A phenylalanine on a strand near the target's C-terminus marked the binding site, with a methionine, a leucine and several basic side chains around it. The target was a PaaI family thioesterase from Campylobacterales, possibly a single domain of the protein, and the binder was a 93-residue helical minibinder. All structures and binding changes described here were computed, not measured.

Target: MGLKEKTHINIIELFTKLLGEKIRDFTLPPPSFEMMQCEIIDFNEAEKSLITKLPVLEQWQNPYGTMQGGMINAAIDNAVGPLSMLVAAPNMTRTIETKLIKAITMDIGFIYVKAKLAEEKKRRLTFEVEVVDENGVVYASSRVVNFIL

Starting binder: GEVLRLLREAERARRRGDRRRLRRLLRRLRRALARLRRRAERAGDEEAADILEALEFGADYQANMPRPFPYPEEDIEAMARVIERAERMRASS

Computed backbone of the complex, before any changes:
Amino acid sequence: MGLKEKTHINIIELFTKLLGEKIRDFTLPPPSFEMMQCEIIDFNEAEKSLITKLPVLEQWQNPYGTMQGGMINAAIDNAVGPLSMLVAAPNMTRTIETKLIKAITMDIGFIYVKAKLAEEKKRRLTFEVEVVDENGVVYASSRVVNFIL
Amino acid sequence: GEVLRLLREAERARRRGDRRRLRRLLRRLRRALARLRRRAERAGDEEAADILEALEFGADYQANMPRPFPYPEEDIEAMARVIERAERMRASS
Repeated sequence: MGLKEKTHINIIELFTKLLGEKIRDFTLPPPSFEMMQCEIIDFNEAEKSLITKLPVLEQWQNPYGTMQGGMINAAIDNAVGPLSMLVAAPNMTRTIETKLIKAITMDIGFIYVKAKLAEEKKRRLTFEVEVVDENGVVYASSRVVNFIL
Repeated sequence: GEVLRLLREAERARRRGDRRRLRRLLRRLRRALARLRRRAERAGDEEAADILEALEFGADYQANMPRPFPYPEEDIEAMARVIERAERMRASS
């Protein structure tokens, strides 16, 4: 199934279904997730993967007309955050190591952030992330390490 | 030992809603964990050092959070063997 065919998943409904009463411990939707207009469009519990979709907005552009690297990292963390809450105990970002591969410009329209839990140790989670367009072309890749609190 | 006691005290303080005490316990916990991490590093116990580093980061981070998420008993029990091993290692001074 192509990325364009996937539909919005309500984050509150997803979290309620999987976490039950524990959702009362969190602010949902997360304000940063809302600010970036992120939508969860896929969650696979068995694969421990999640995909978000978000528009490429003018206010995130650098002076050259491409998405600022810091904003790309924010988009990455807004996919890793929800995924990590659904698949692990409370945890917090320790490092984000991102390779910027192709410039992200407004004419792309939307980007998709594909996050997967790649490794889990007792207090440490490693996520692998790709930022792609609707056709699966990779614009950035990232390795994110979170520590369980 | 001290770290396990502090972990349990922090969780009790969280359950009671005693935020001032919880933050004070988390700061003490961070310092105790830093000492144990250094012992584990000197002993070459990489597993213990990795776990203690993550716990040290978590205690420090949570001491500054509005709503900390410390340590349910099952989480403490999962770590107890490693923490107790580190607590038995010789202090350097």

Each round was compared with the parent sequence, the best design up to that point. Round 1 changed Phe57 to Leu on the binder's third helix, where the ring had rested against the target's Met92, Arg94 and Phe147. The variant ranked lower and could not be placed reliably on the target. Leucine probably covered too little of this broad patch.

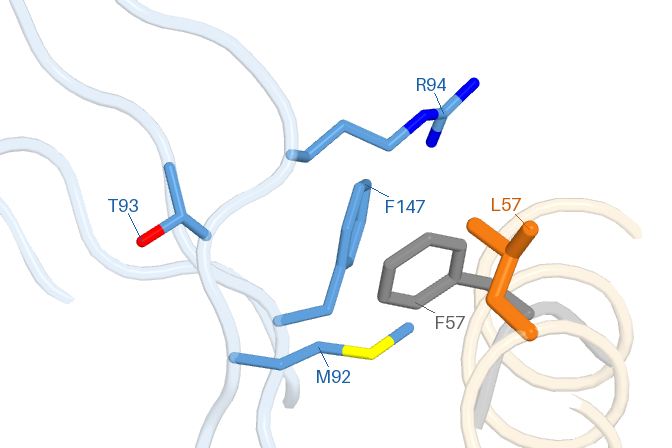
Phe57 to Leu beside target Met92, Arg94 and Phe147, with the old side chain gray, the new one orange and target residues blue. In every panel, a dashed line is a polar contact in that particular model; the description keeps to bonds found in a majority of the models.

Round 2 changed Ala54 to Phe, a helical turn away, where the methyl group had touched target Arg123 and Phe147. This was computed to be strongly unfavorable. No dependable binding arrangement emerged, suggesting that the helix lay too close to the target to admit a ring.

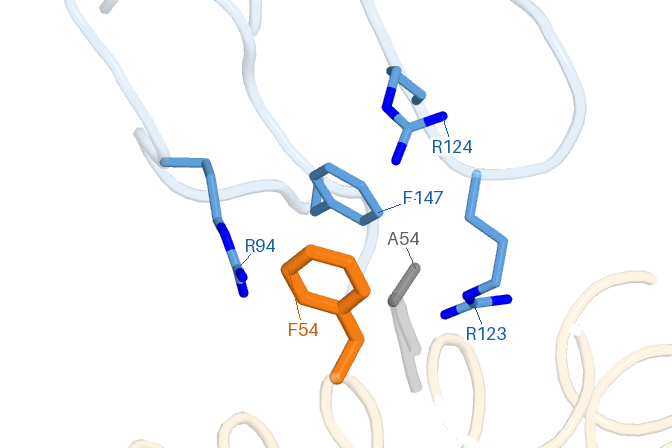
Ala54 to Phe near target Arg94, Arg123, Arg124 and Phe147.

Round 3 changed Asp50 to Pro, early in the same helix, where the aspartate had made no lasting target contact. The substitution was predicted to strengthen binding and entered the parent sequence. Pro50 lay against target Lys122 and formed a backbone hydrogen bond to Arg124. The binder's Glu46 also gained a backbone hydrogen bond to Lys122, and its Leu55 met Arg123. Proline suits the start of a helix and may have steadied this one against the target's basic loop.

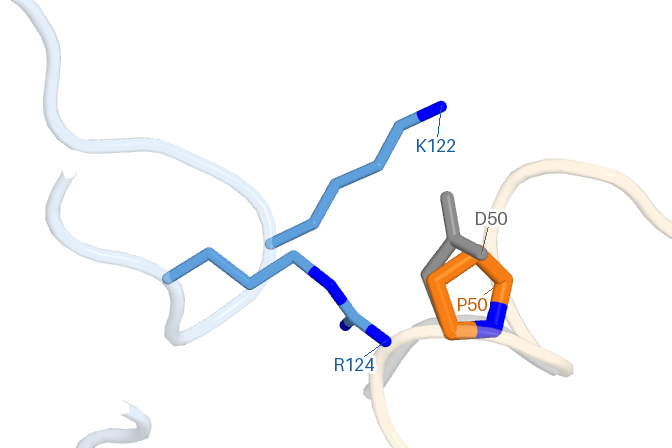
Asp50 to Pro with target Lys122 and Arg124.

Round 4 changed Phe57 to Trp, replacing the ring that faced target Met92, Arg94 and Phe147. It scored above the parent sequence and was carried forward. Trp57 kept those partners and reached target Leu149, although the binder's Glu53 lost its salt bridge to Arg94. The wider aromatic face probably covered the patch more fully.

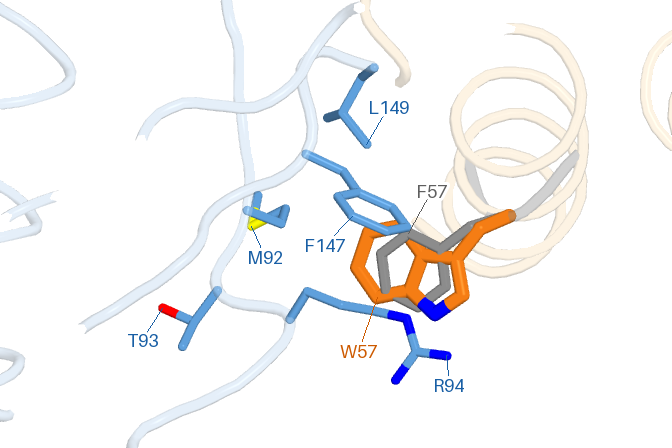
Phe57 to Trp among target Met92, Arg94, Phe147 and Leu149.

Round 5 changed Gln62 to Lys, farther along the third helix, where glutamine had leaned on target Leu149. The ranking was essentially unchanged, so the parent sequence stood. Lysine kept the contact, plausibly through its aliphatic stem, and the salt bridge from binder Glu53 to target Arg94 returned without evident benefit.

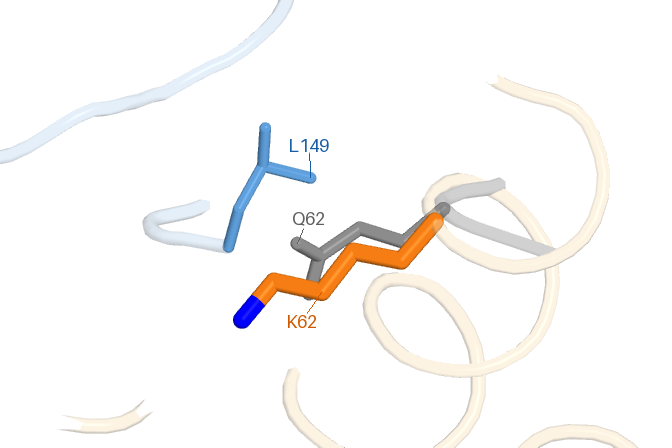
Gln62 to Lys beside target Leu149.

Round 6 combined Glu46 to Gln with Gln62 to Lys. Glu46, in a binder loop, had made a backbone hydrogen bond to target Lys122, while Gln62 had touched Leu149. The pair scored level with the parent sequence and was not kept. Both contacts survived, the Glu53 salt bridge reappeared, and binder Phe69 met target Leu149. These additions apparently counted for little.

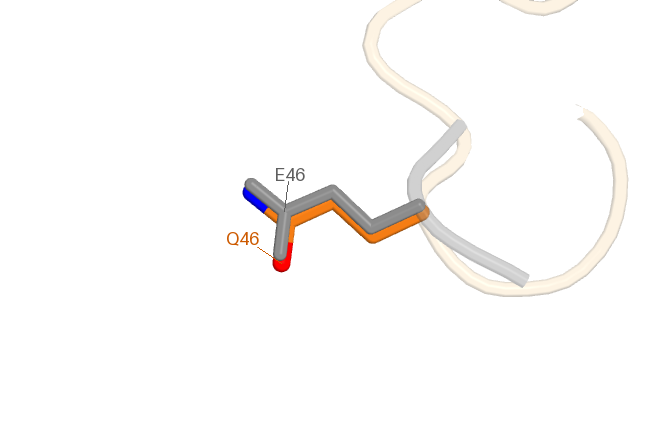
Glu46 to Gln, with no target residue near enough to draw.

Round 7 tested Glu46 to Gln alone, at the loop position bonded to target Lys122. Predicted binding hardly moved, and Glu46 stayed. Glutamine made the same backbone hydrogen bond, which presumably needed no negative charge.

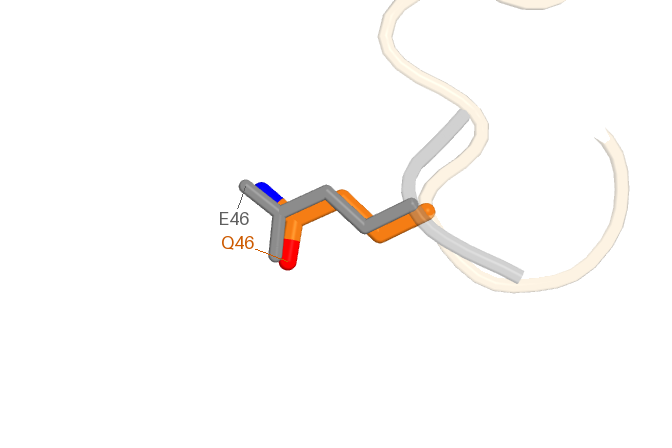
Glu46 to Gln as a single substitution, without target residues in drawing range.

Round 8 paired Gln62 to Lys with Tyr71 to Ile. Gln62 had rested on target Leu149, which the loop residue Tyr71 had only grazed. This variant ranked about the same and was set aside. Lys62 held its contact, Ile71 made no persistent one, and binder Phe69 traded target Phe26 for Leu149. The tyrosine's light touch seemed dispensable.

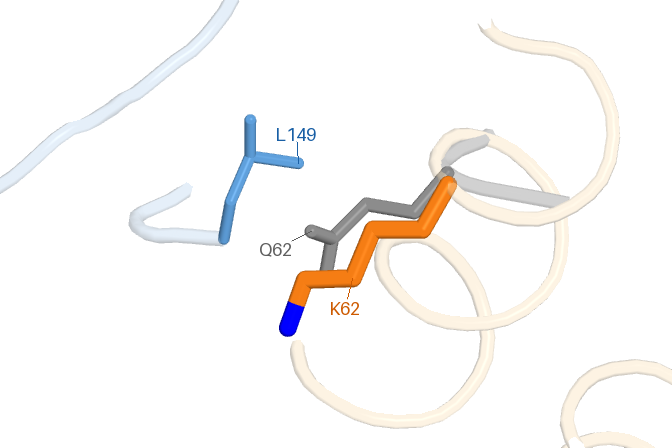
Gln62 to Lys, from the paired variant, next to target Leu149.

Round 9 changed Arg67 to Pro in the same binder loop, where arginine had brushed target Asp25 and Thr27. The variant ranked far worse. Proline made no stable contact, binder Gln62 left target Leu149, and Phe69 left Phe26, although Tyr71 met Leu149 and the Glu53 salt bridge returned. Proline may have distorted the loop, besides removing a positive charge near Asp25.

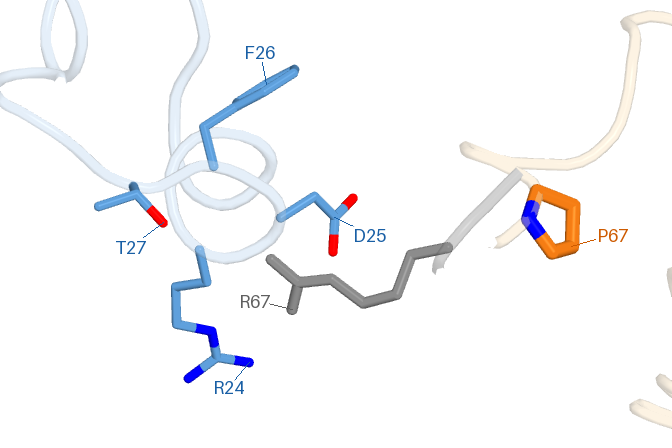
Arg67 to Pro opposite target Arg24, Asp25, Phe26 and Thr27.

Round 10 changed Trp57 to Met, where the indole had spanned target Met92, Arg94, Phe147 and Leu149. This was predicted to weaken binding greatly. Methionine reached only Arg94 and Phe147, and binder Ala54 lost Phe147, while the Glu53 salt bridge re-formed. As with leucine, a nonaromatic side chain appeared too small for the patch.

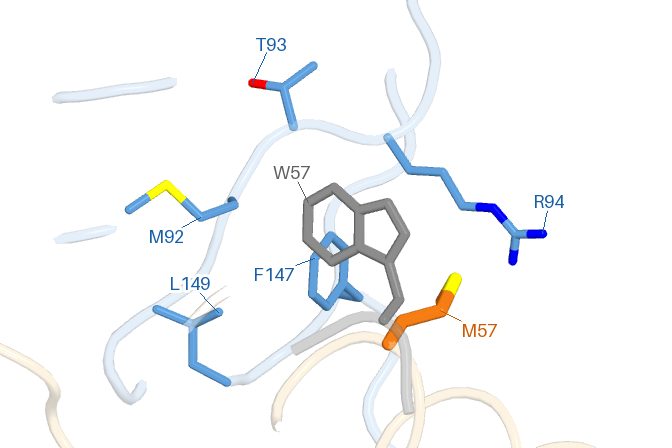
Trp57 to Met among target Met92, Arg94, Phe147 and Leu149.

Round 11 changed Gln62 to Ile at the helix position touching target Leu149. It scored far below the parent sequence, and its placement on the target was uncertain. Isoleucine branches close to the backbone and lacks a polar tip, so it may have fitted poorly where flexible glutamine and lysine both served.

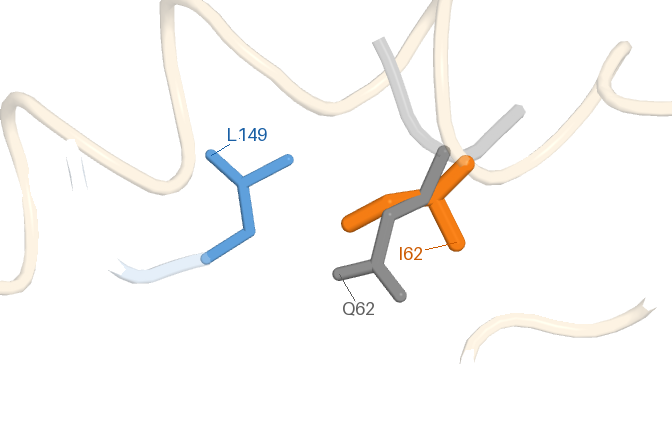
Gln62 to Ile beside target Leu149.

Round 12 changed Glu46 to Asp, shortening the loop residue with the backbone hydrogen bond to target Lys122. The computed effect was negligible, and the substitution was not adopted. The bond persisted, again suggesting that the side chain mattered little.

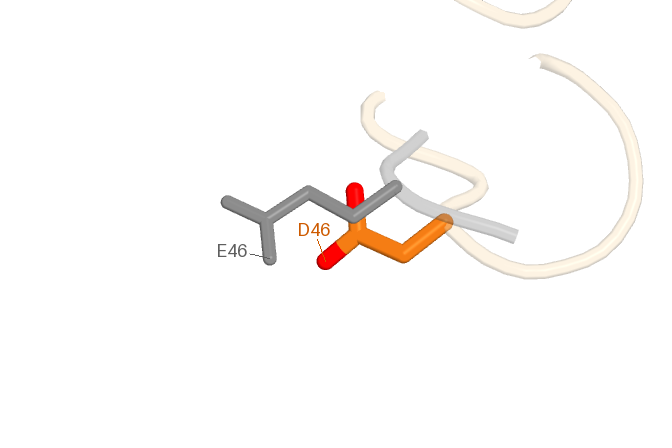
Glu46 to Asp, with no target residue close enough to show.

Round 13 combined Glu46 to Asp with Leu55 to Met. Glu46 had bonded to target Lys122, and Leu55, on the third helix, had lain along Arg123. The result ranked alongside the parent sequence, which was retained. Both contacts remained, and either hydrophobic side chain seemed able to cover the arginine's stem.

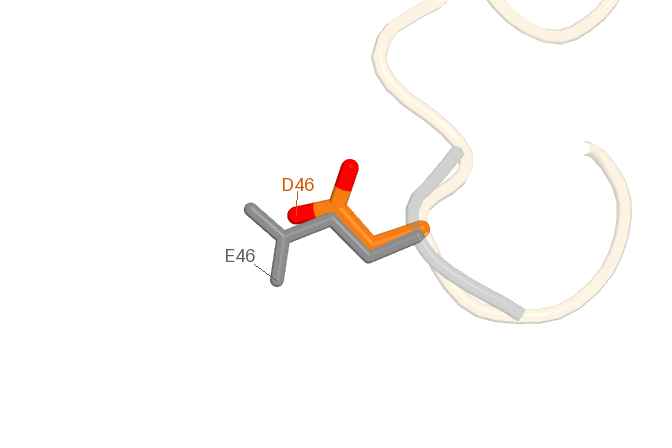
Glu46 to Asp, from the paired variant, without nearby target residues to draw.

Round 14 combined Ala54 to Asp with Arg67 to Ala. Ala54 had sat against target Arg123 and Phe147, and Arg67 had lightly touched Asp25 and Thr27. Together they were computed to be highly unfavorable, and no credible complex was obtained. Burying a carboxylate against Phe147 or removing the arginine could each have been costly, but their effects could not be separated.

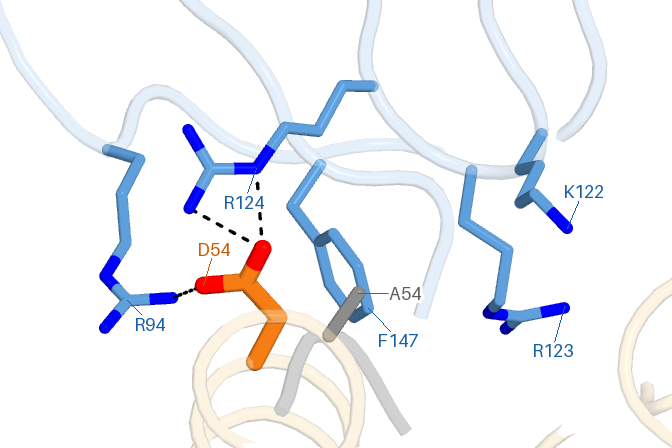
Ala54 to Asp near target Arg94, Lys122, Arg123, Arg124 and Phe147.

Round 15 paired Gln62 to Lys with Pro70 to Gly. Gln62 had contacted target Leu149, whereas Pro70, in the binder loop, had no consistent partner. The pair ranked higher and became the parent sequence. Lys62 kept Leu149, Gly70 made no steady contact, the Glu53 salt bridge returned, and binder Phe69 shifted from target Phe26 to Leu149. Those shifts had also occurred in neutral rounds, so the contacts did not explain the gain. Because Lys62 alone had been neutral, added loop freedom from glycine may have helped, but Gly70 was never tested without Lys62.

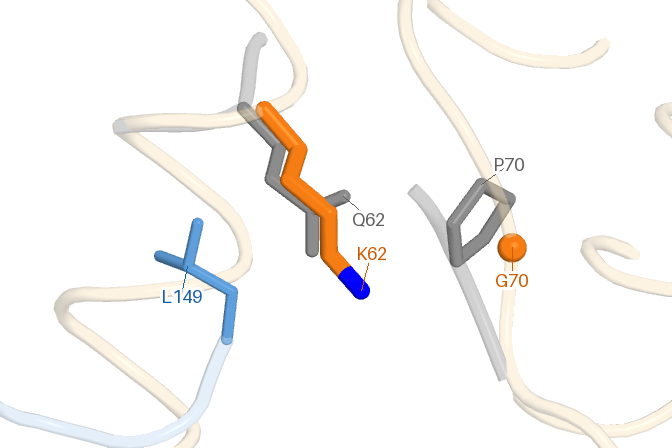
Gln62 to Lys, made together with Pro70 to Gly, shown with target Leu149.

Round 16 changed Phe69 to Trp in that loop, where the ring had lain against target Pro90 and Leu149. The variant scored below the parent sequence and was dropped. Tryptophan kept both partners and added Phe26, so the contacts offered no explanation, though its bulk may have strained the loop.

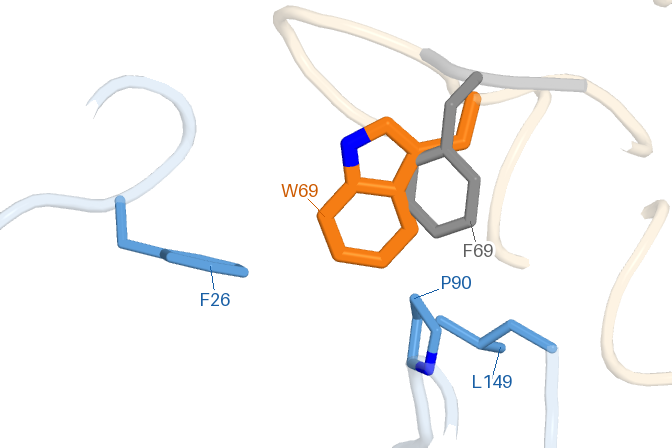
Phe69 to Trp among target Phe26, Pro90 and Leu149.

The best design came from round 15 and carried Asp50 to Pro, Phe57 to Trp, Gln62 to Lys and Pro70 to Gly. It ranked far above the starting binder, with a confidently predicted interface.

Final binder: GEVLRLLREAERARRRGDRRRLRRLLRRLRRALARLRRRAERAGDEEAAPILEALEWGADYKANMPRPFGYPEEDIEAMARVIERAERMRASS

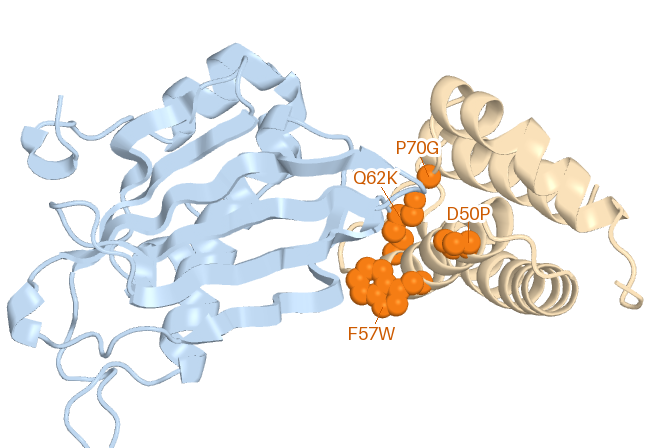
The final complex, with the target pale blue, the binder pale orange and side chains that differ from the start as orange spheres.

For this target, the predictions favored a helix laid across Met92, Arg94, Phe147 and Leu149. The binder did best with a large aromatic at position 57, tryptophan above all, a small alanine at 54, and proline at 50 beside the target's Lys122 and Arg124. Binder position 62 accepted glutamine or lysine, 55 accepted leucine or methionine, and 46 accepted every polar side chain tried. In the loop after the helix, the predictions favored Phe69, Gly70 in company with Lys62, and Arg67, which in the final model hydrogen-bonded to the backbone of target Asp25.

The binder's Ile51, Tyr61 and Met79 added packing, while its Glu53 formed salt bridges with target Arg94 and Arg124, and its Asp75 with Arg123, though none of these positions was varied. The predictions argued against bulk at binder position 54, leucine or methionine at 57, isoleucine at 62, proline at 67 and tryptophan at 69, and against combining Asp54 with Ala67.